# Side-chain preferences of a minibinder against a STAS/SEC14 domain-containing protein

The target is a STAS/SEC14 domain-containing protein from Bacteroidota, and the sequence used here may represent a single domain of it.

Target sequence: MKLLFEHDKADLYFNQETNSIELIWKKYQDADTYKLLFTKGIEFLKDFGATGWLSDIRKEGVVGPSSSRWLQDEAIPKAIGYGLSRIAVVMDSDIFKQVYVGSINKKTENKMMNHFDSLENARDWLALSNTTLENA

The site includes a hydrophobic helical surface formed by I95, F96 and V99, preceded by the polar loop residues S93 and D94. Beside these lie Y28 and a loop and helix spanning R58 to R69. The binder, an 89-residue minibinder, faces the site with its first two helices.

Starting binder sequence: PTQEDIEIMEEDIKQLQEAISLLKQQDLNEKELELNAERLRQFKAEAENTIKEAGFSDSDPLVVEIRKLLEEAKKVIEKKLKEVRARNS

Backbone model:
Amino acid sequence: MKLLFEHDKADLYFNQETNSIELIWKKYQDADTYKLLFTKGIEFLKDFGATGWLSDIRKEGVVGPSSSRWLQDEAIPKAIGYGLSRIAVVMDSDIFKQVYVGSINKKTENKMMNHFDSLENARDWLALSNTTLENA
Amino acid sequence: PTQEDIEIMEEDIKQLQEAISLLKQQDLNEKELELNAERLRQFKAEAENTIKEAGFSDSDPLVVEIRKLLEEAKKVIEKKLKEVRARNS
């Protein structure tokens, strides 16, 4: 796994084994930092031809409505245009976050997003993108 | 409050109802219950801040409902913690 960008609030990695960009939050962030990290990560996703994305949100701060809207309306569609197919979200055994993220995932209809309680499980799921489930 | 604020509150209520159901169903250990107690405190703080910023009245039916559900979730976790601690002692 390769460190791409180091920041006080979060780090970006490329995971060659899963062909994924990994955004690992370390501290609470403001809206400008939120946008910076996602923007840089999506540029890396394009440059590496990554098809997966992992966000570890266990240390992520509050995401305001404008940041959330920007993510949904601009960032995710751009990443999809570059080839993004799967988003894994890592959070603690937090039933409240599981319900919240699961509800968002249901609304996407393409089942693009899932949540996990560990980096290992998230990475295992992202690795499944190498083969289609249609072969079953 | 805007119509968007109302819809967000309604979605939060639905999610909290589902979370309570899962808390009752799942066999969580002590550490998992303590984590969810902390997450509930954070969720409550965020919900109260949203109520204040959106300008909801304390008597608004949505505010009354979400506060009721927050208290119910707290009681479910506290009851399960007592049961788990009694089993482990």

All structures and changes in binding described here are computational predictions, not measurements. Each step makes one or two replacements in the incumbent, the best design so far, and is judged against it. Replacements always belong to the binder, and the contact partners named for them belong to the target.

## Helix 2 against target D94, I95 and F96

Step 1 introduces F43Y in helix 2, where the phenylalanine has no stable contact with the target. Predicted affinity rises sharply, and the variant becomes the incumbent. Y43 rests against F96, and binder R39 gains a hydrogen bond to the backbone of R58. The added hydroxyl has no evident partner on the target, so it may act by seating the ring differently.

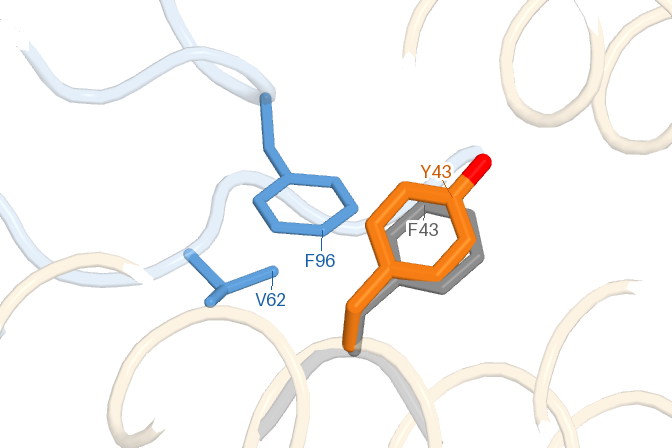
F43Y near target V62 and F96, with the earlier binder superposed on the new pose; close-ups show the old side chain in gray, the new one in orange and target residues in blue. Here and below, any dashes link polar atoms that lie close in one sampled model; the description keeps to bonds found in a majority of the models.

Step 2 tests N36Y/T50V. N36 lies against I95 and hydrogen-bonds to the backbone of S93 and I95, whereas T50 only grazes P65. The pair is strongly disfavored by the calculation and is discarded. No reliable bound arrangement emerges. A ring may be hard to fit so close to the target backbone, but the two effects cannot be separated.

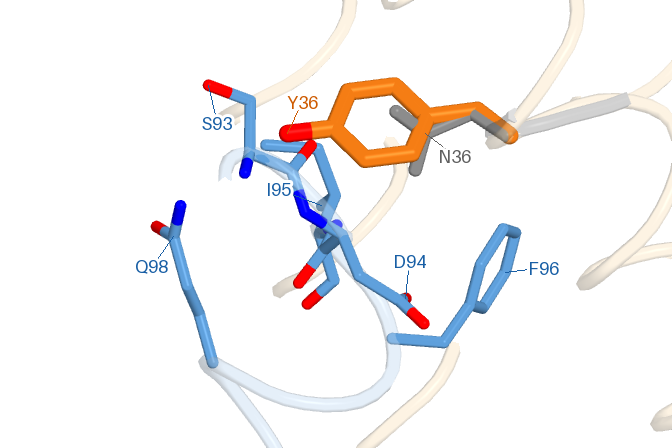
N36Y, superposed on the earlier design's pose, with target S93, D94, I95, F96 and Q98.

In step 3, R39P replaces an arginine that forms a salt bridge with D94, lies along Y28, D94 and F96, and hydrogen-bonds to Y28 and the backbone of R58 and E60. Predicted affinity falls, so R39 stays. Proline still touches D94 and F96 but makes none of the polar interactions. Binder L35 also loses D94, while Q42 picks up G61. The missing polar network is the likely cost, perhaps compounded by proline distorting the helix.

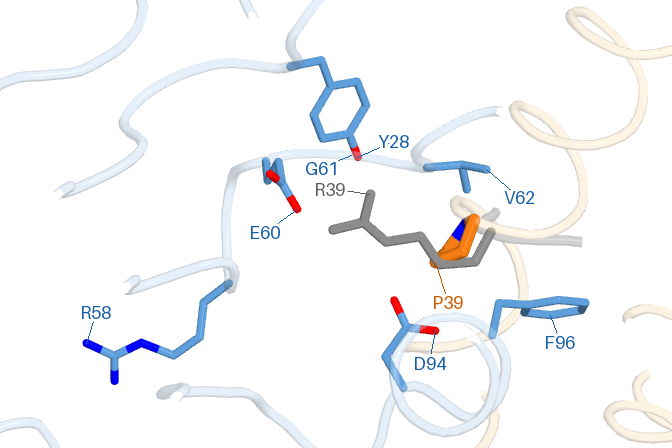
R39P with target Y28, R58, E60, D94 and F96.

Step 4, N36H, exchanges the amide bonded to the S93 and I95 backbone for an imidazole. The variant comes out far behind in the prediction and is dropped. H36 contacts D94, I95 and F96 and keeps the bond to I95, but not that to S93. Touching more of the target evidently does not compensate, possibly because a rigid ring fits this backbone less well.

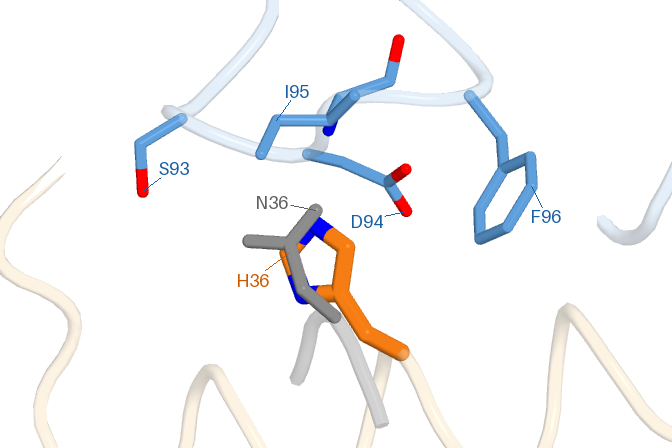
N36H beside target S93, D94, I95 and F96.

Step 5 applies E4A/N36Y, altering the same asparagine along with a helix 1 glutamate that forms a salt bridge with R69. Predicted affinity falls steeply, and neither replacement is kept. A4 has no lasting contact. Y36 retains both backbone bonds and touches D94, I95 and F96, but binder E32 and L35 lose their packing against S93 and D94. Binder R39 loses its bond to R58 and sits near the like-charged K97. The ring may displace its neighbors, although the lost salt bridge could also contribute.

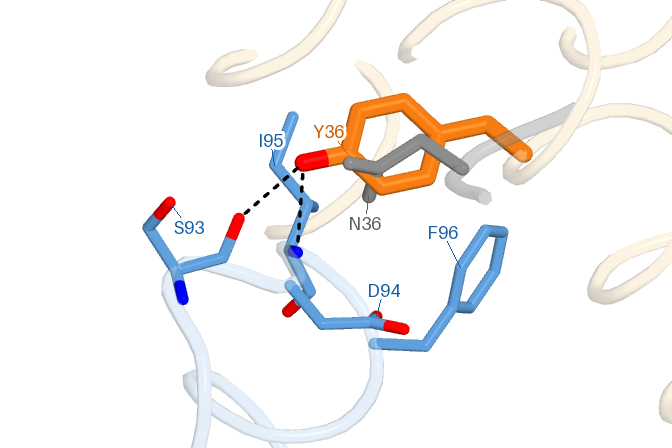
N36Y with the target segment from S93 to F96.

## The hydrophobic surface and its adjoining backbone

Step 6, A19M/L40W, enlarges two residues that meet F96, from helices 1 and 2 respectively. The pair is predicted to be harmless but brings no clear gain, leaving the incumbent unchanged. Both new side chains touch F96 and M19 also reaches V99, while binder R39 loses contact with Y28. The gains and losses may roughly cancel.

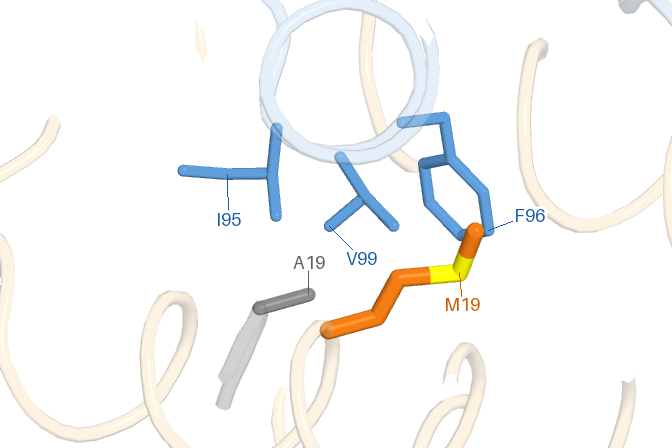
A19M facing target I95, F96 and V99.

Step 7 makes Q15I/A19I in helix 1, where Q15 touches V99 and A19 touches F96. The pair is favored by the calculation and carried forward. I15 now meets P65, and I19 spans I95, F96 and V99, although binder E32 loses a hydrogen bond to S93 and N36 its packing against I95. Better burial of the nonpolar surface is a plausible reason, but neither isoleucine can be credited alone.

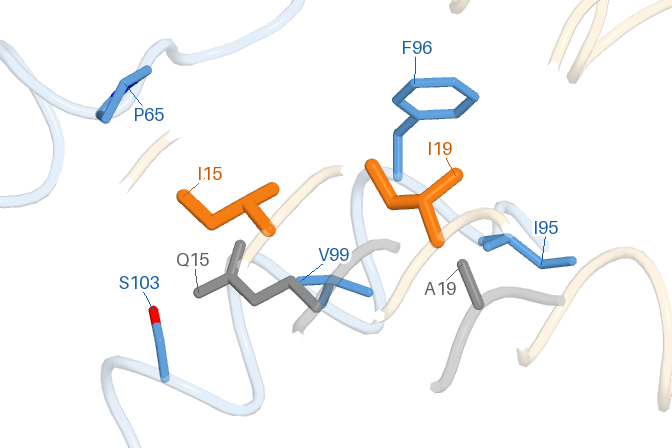
Q15I/A19I with target P65, I95, F96 and V99.

In step 8, N36R replaces an asparagine that at this stage holds only its hydrogen bond to the I95 backbone. The change is predicted to be very harmful and is not retained. The binder cannot be placed with confidence, so contacts offer no explanation. A long, charged side chain may be poorly accommodated at the edge of the hydrophobic surface.

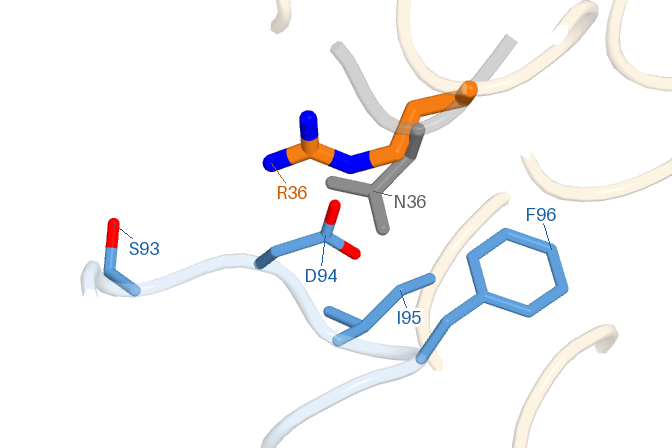
N36R near target S93, D94, I95 and F96.

Step 9 tests I19R/E46H. I19 covers I95, F96 and V99, while E46 in helix 2 has no persistent partner in this incumbent. The pair comes out far behind in the prediction and is set aside. The bound geometry is again uncertain. Placing a charge against hydrophobic residues is a likely penalty, though this step does not isolate it.

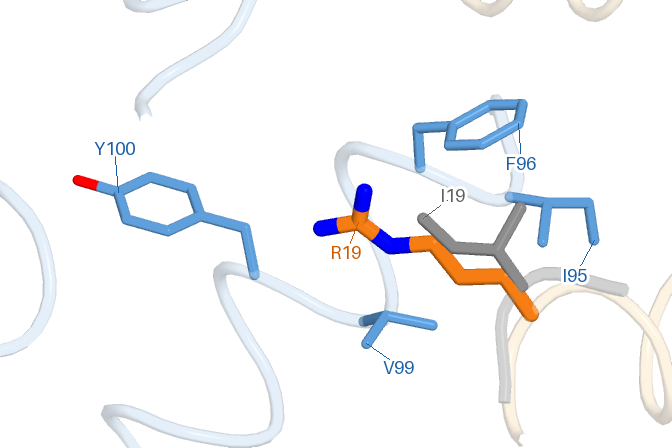
I19R with target I95, F96, V99 and Y100.

Step 10, L23V, shortens a helix 1 side chain that leans on I95. Predicted affinity rises, and V23 joins the incumbent. Valine keeps the I95 contact. Elsewhere, binder I15 takes over V99 from I19, and E32 regains its hydrogen bond to S93. The smaller residue may let the helices settle more comfortably around I95.

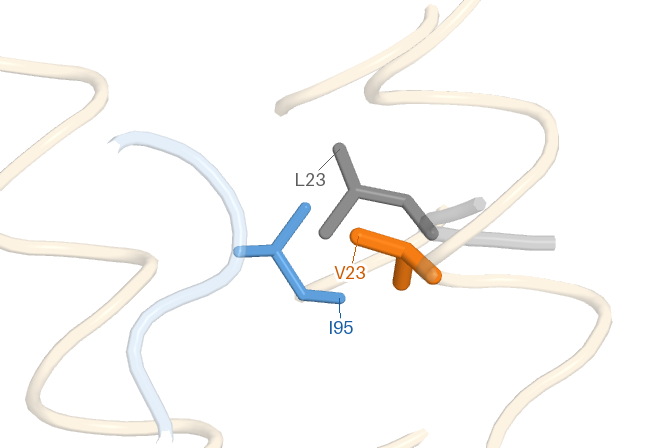
L23V next to target I95.

## The polar rim at target Y28 and D94

Step 11 introduces L35V/E38G in helix 2, where L35 lies against D94 and E38 hydrogen-bonds to Y28. The calculation strongly disfavors the pair, and the incumbent stands. V35 scarcely reaches D94, G38 makes no consistent contact, and binder Q42 also loses its hydrogen bond to Y28. Besides removing these contacts, the replacements may weaken the helix, since valine and especially glycine are poorer helix formers than the residues they replace.

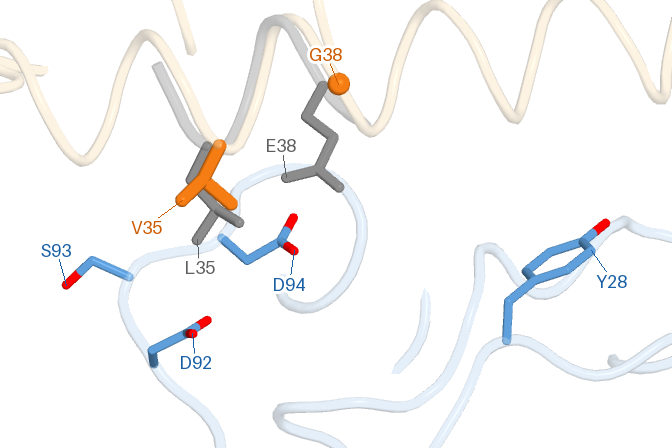
L35V/E38G with target Y28, D92, S93 and D94.

## Between target P65 and F96

Step 12 combines one change in each helix, D12Y/N36Q. D12 touches P65, and N36 lies against I95 while bonding to its backbone. The variant comes out ahead in the prediction and becomes the incumbent. Y12 rests on P65, and Q36 contacts D94 and I95 while hydrogen-bonding to the backbone of both I95 and F96. Binder E46 gains a bond to the backbone of G64. Glutamine plausibly preserves the amide chemistry with more reach, and aromatic rings often stack well on proline, but their separate contributions are unknown.

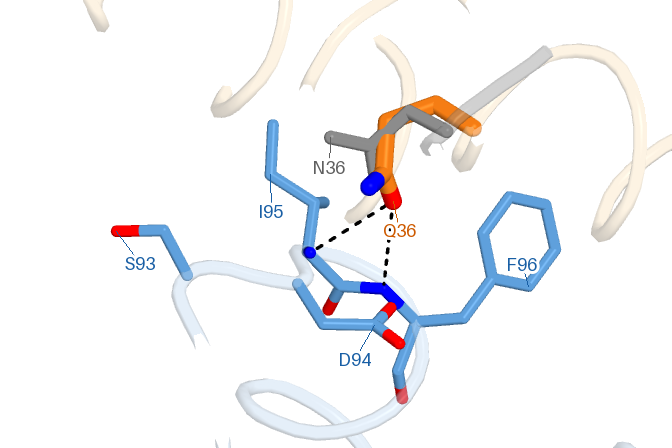
N36Q alongside target S93, D94, I95 and F96.

Step 13 applies I19R alone, where the isoleucine now contacts I95 and F96. Predicted affinity falls sharply, so I19 is retained. R19 touches F96 and V99 and bonds to the F96 backbone but leaves I95, while binder Q36 gains a hydrogen bond to D94. The new bonds probably cannot repay the cost of stripping water from a charged group. This replacement could also account for the result of step 9.

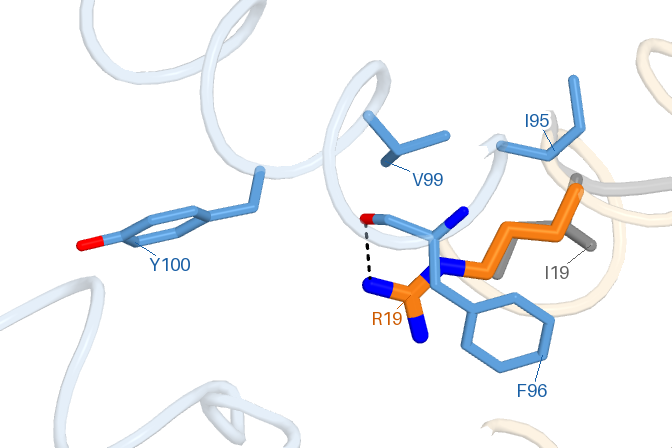
I19R opposite target I95, F96, V99 and Y100.

Step 14 places E11Y/I15W on helix 1, where both original residues touch P65 and I15 also meets V99. The pair is predicted to be harmful and is not carried forward. Y11 stays on P65, and W15 spreads across G64, P65, S68, V99, Y100 and S103. Binder I19 regains V99, but Q36 loses its bond to the F96 backbone. The added bulk may widen the contact area at the expense of the fit around Q36.

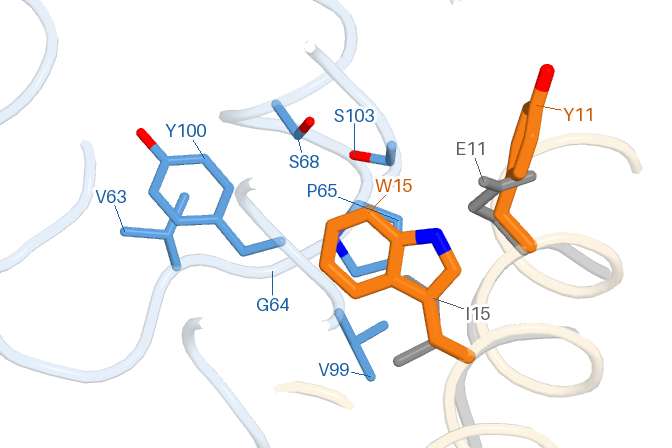
E11Y/I15W with target G64, P65, S68, V99, Y100 and S103.

In step 15, Y12W/I19Y enlarges the tyrosine on P65 and the isoleucine on I95 and F96. The variant comes out far behind in the prediction and is discarded. Both positions keep their partners, and W12 adds G64. However, binder L35 and Q36 lose their packing against D94, and Q36 trades its I95 backbone bond for a hydrogen bond to D94. One or both larger rings may push helix 2 out of position.

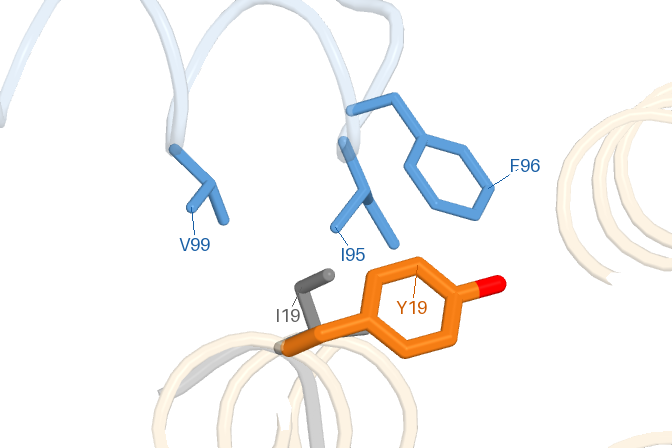
I19Y against target I95, F96 and V99.

Step 16, Y12F, removes the hydroxyl from the ring resting on P65. Predicted affinity is essentially unchanged, and the incumbent keeps Y12. F12 maintains the P65 contact, while binder E46 loses its bond to the G64 backbone. Neither that bond nor the hydroxyl appears to contribute much.

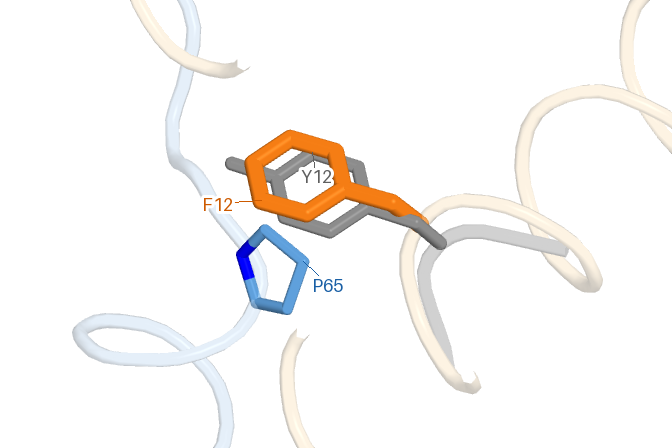
Y12F beside target P65.

## The interface as a whole

The best design overall is the incumbent from step 12, which carries D12Y/Q15I/A19I/L23V/N36Q/F43Y. Its predicted affinity is far above that of the starting design, and its interface is modelled with confidence.

Final binder sequence: PTQEDIEIMEEYIKILQEIISLVKQQDLNEKELELQAERLRQYKAEAENTIKEAGFSDSDPLVVEIRKLLEEAKKVIEKKLKEVRARNS

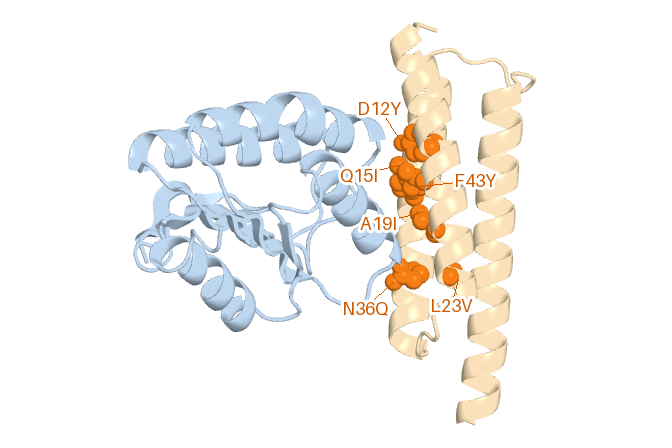
The final complex, with the target in pale blue, the binder in pale orange and side chains that differ from the start as orange spheres.

The predictions favor a binder that covers target P65, I95, F96 and V99 with moderately sized aliphatic residues from helix 1: isoleucine at positions 15 and 19, and valine at 23. Tyrosine is preferred to phenylalanine at position 43, where it meets P65 and F96, whereas either ring serves at position 12. On the polar side, they favor an amide at position 36 to engage the target backbone around I95, and arginine at 39 to pair with D94. Binder L35 and E38, near D94 and Y28, are best left in place.

The calculation disfavors arginine at position 19, histidine or arginine at 36, and proline at 39. Large aromatics at 15 and 19, tyrosine at 36 and glycine at 38 also look unpromising, although they are tested only alongside other replacements. Additional contacts do not by themselves raise predicted affinity, particularly when they disturb the fit of helix 2 against target D94 to F96.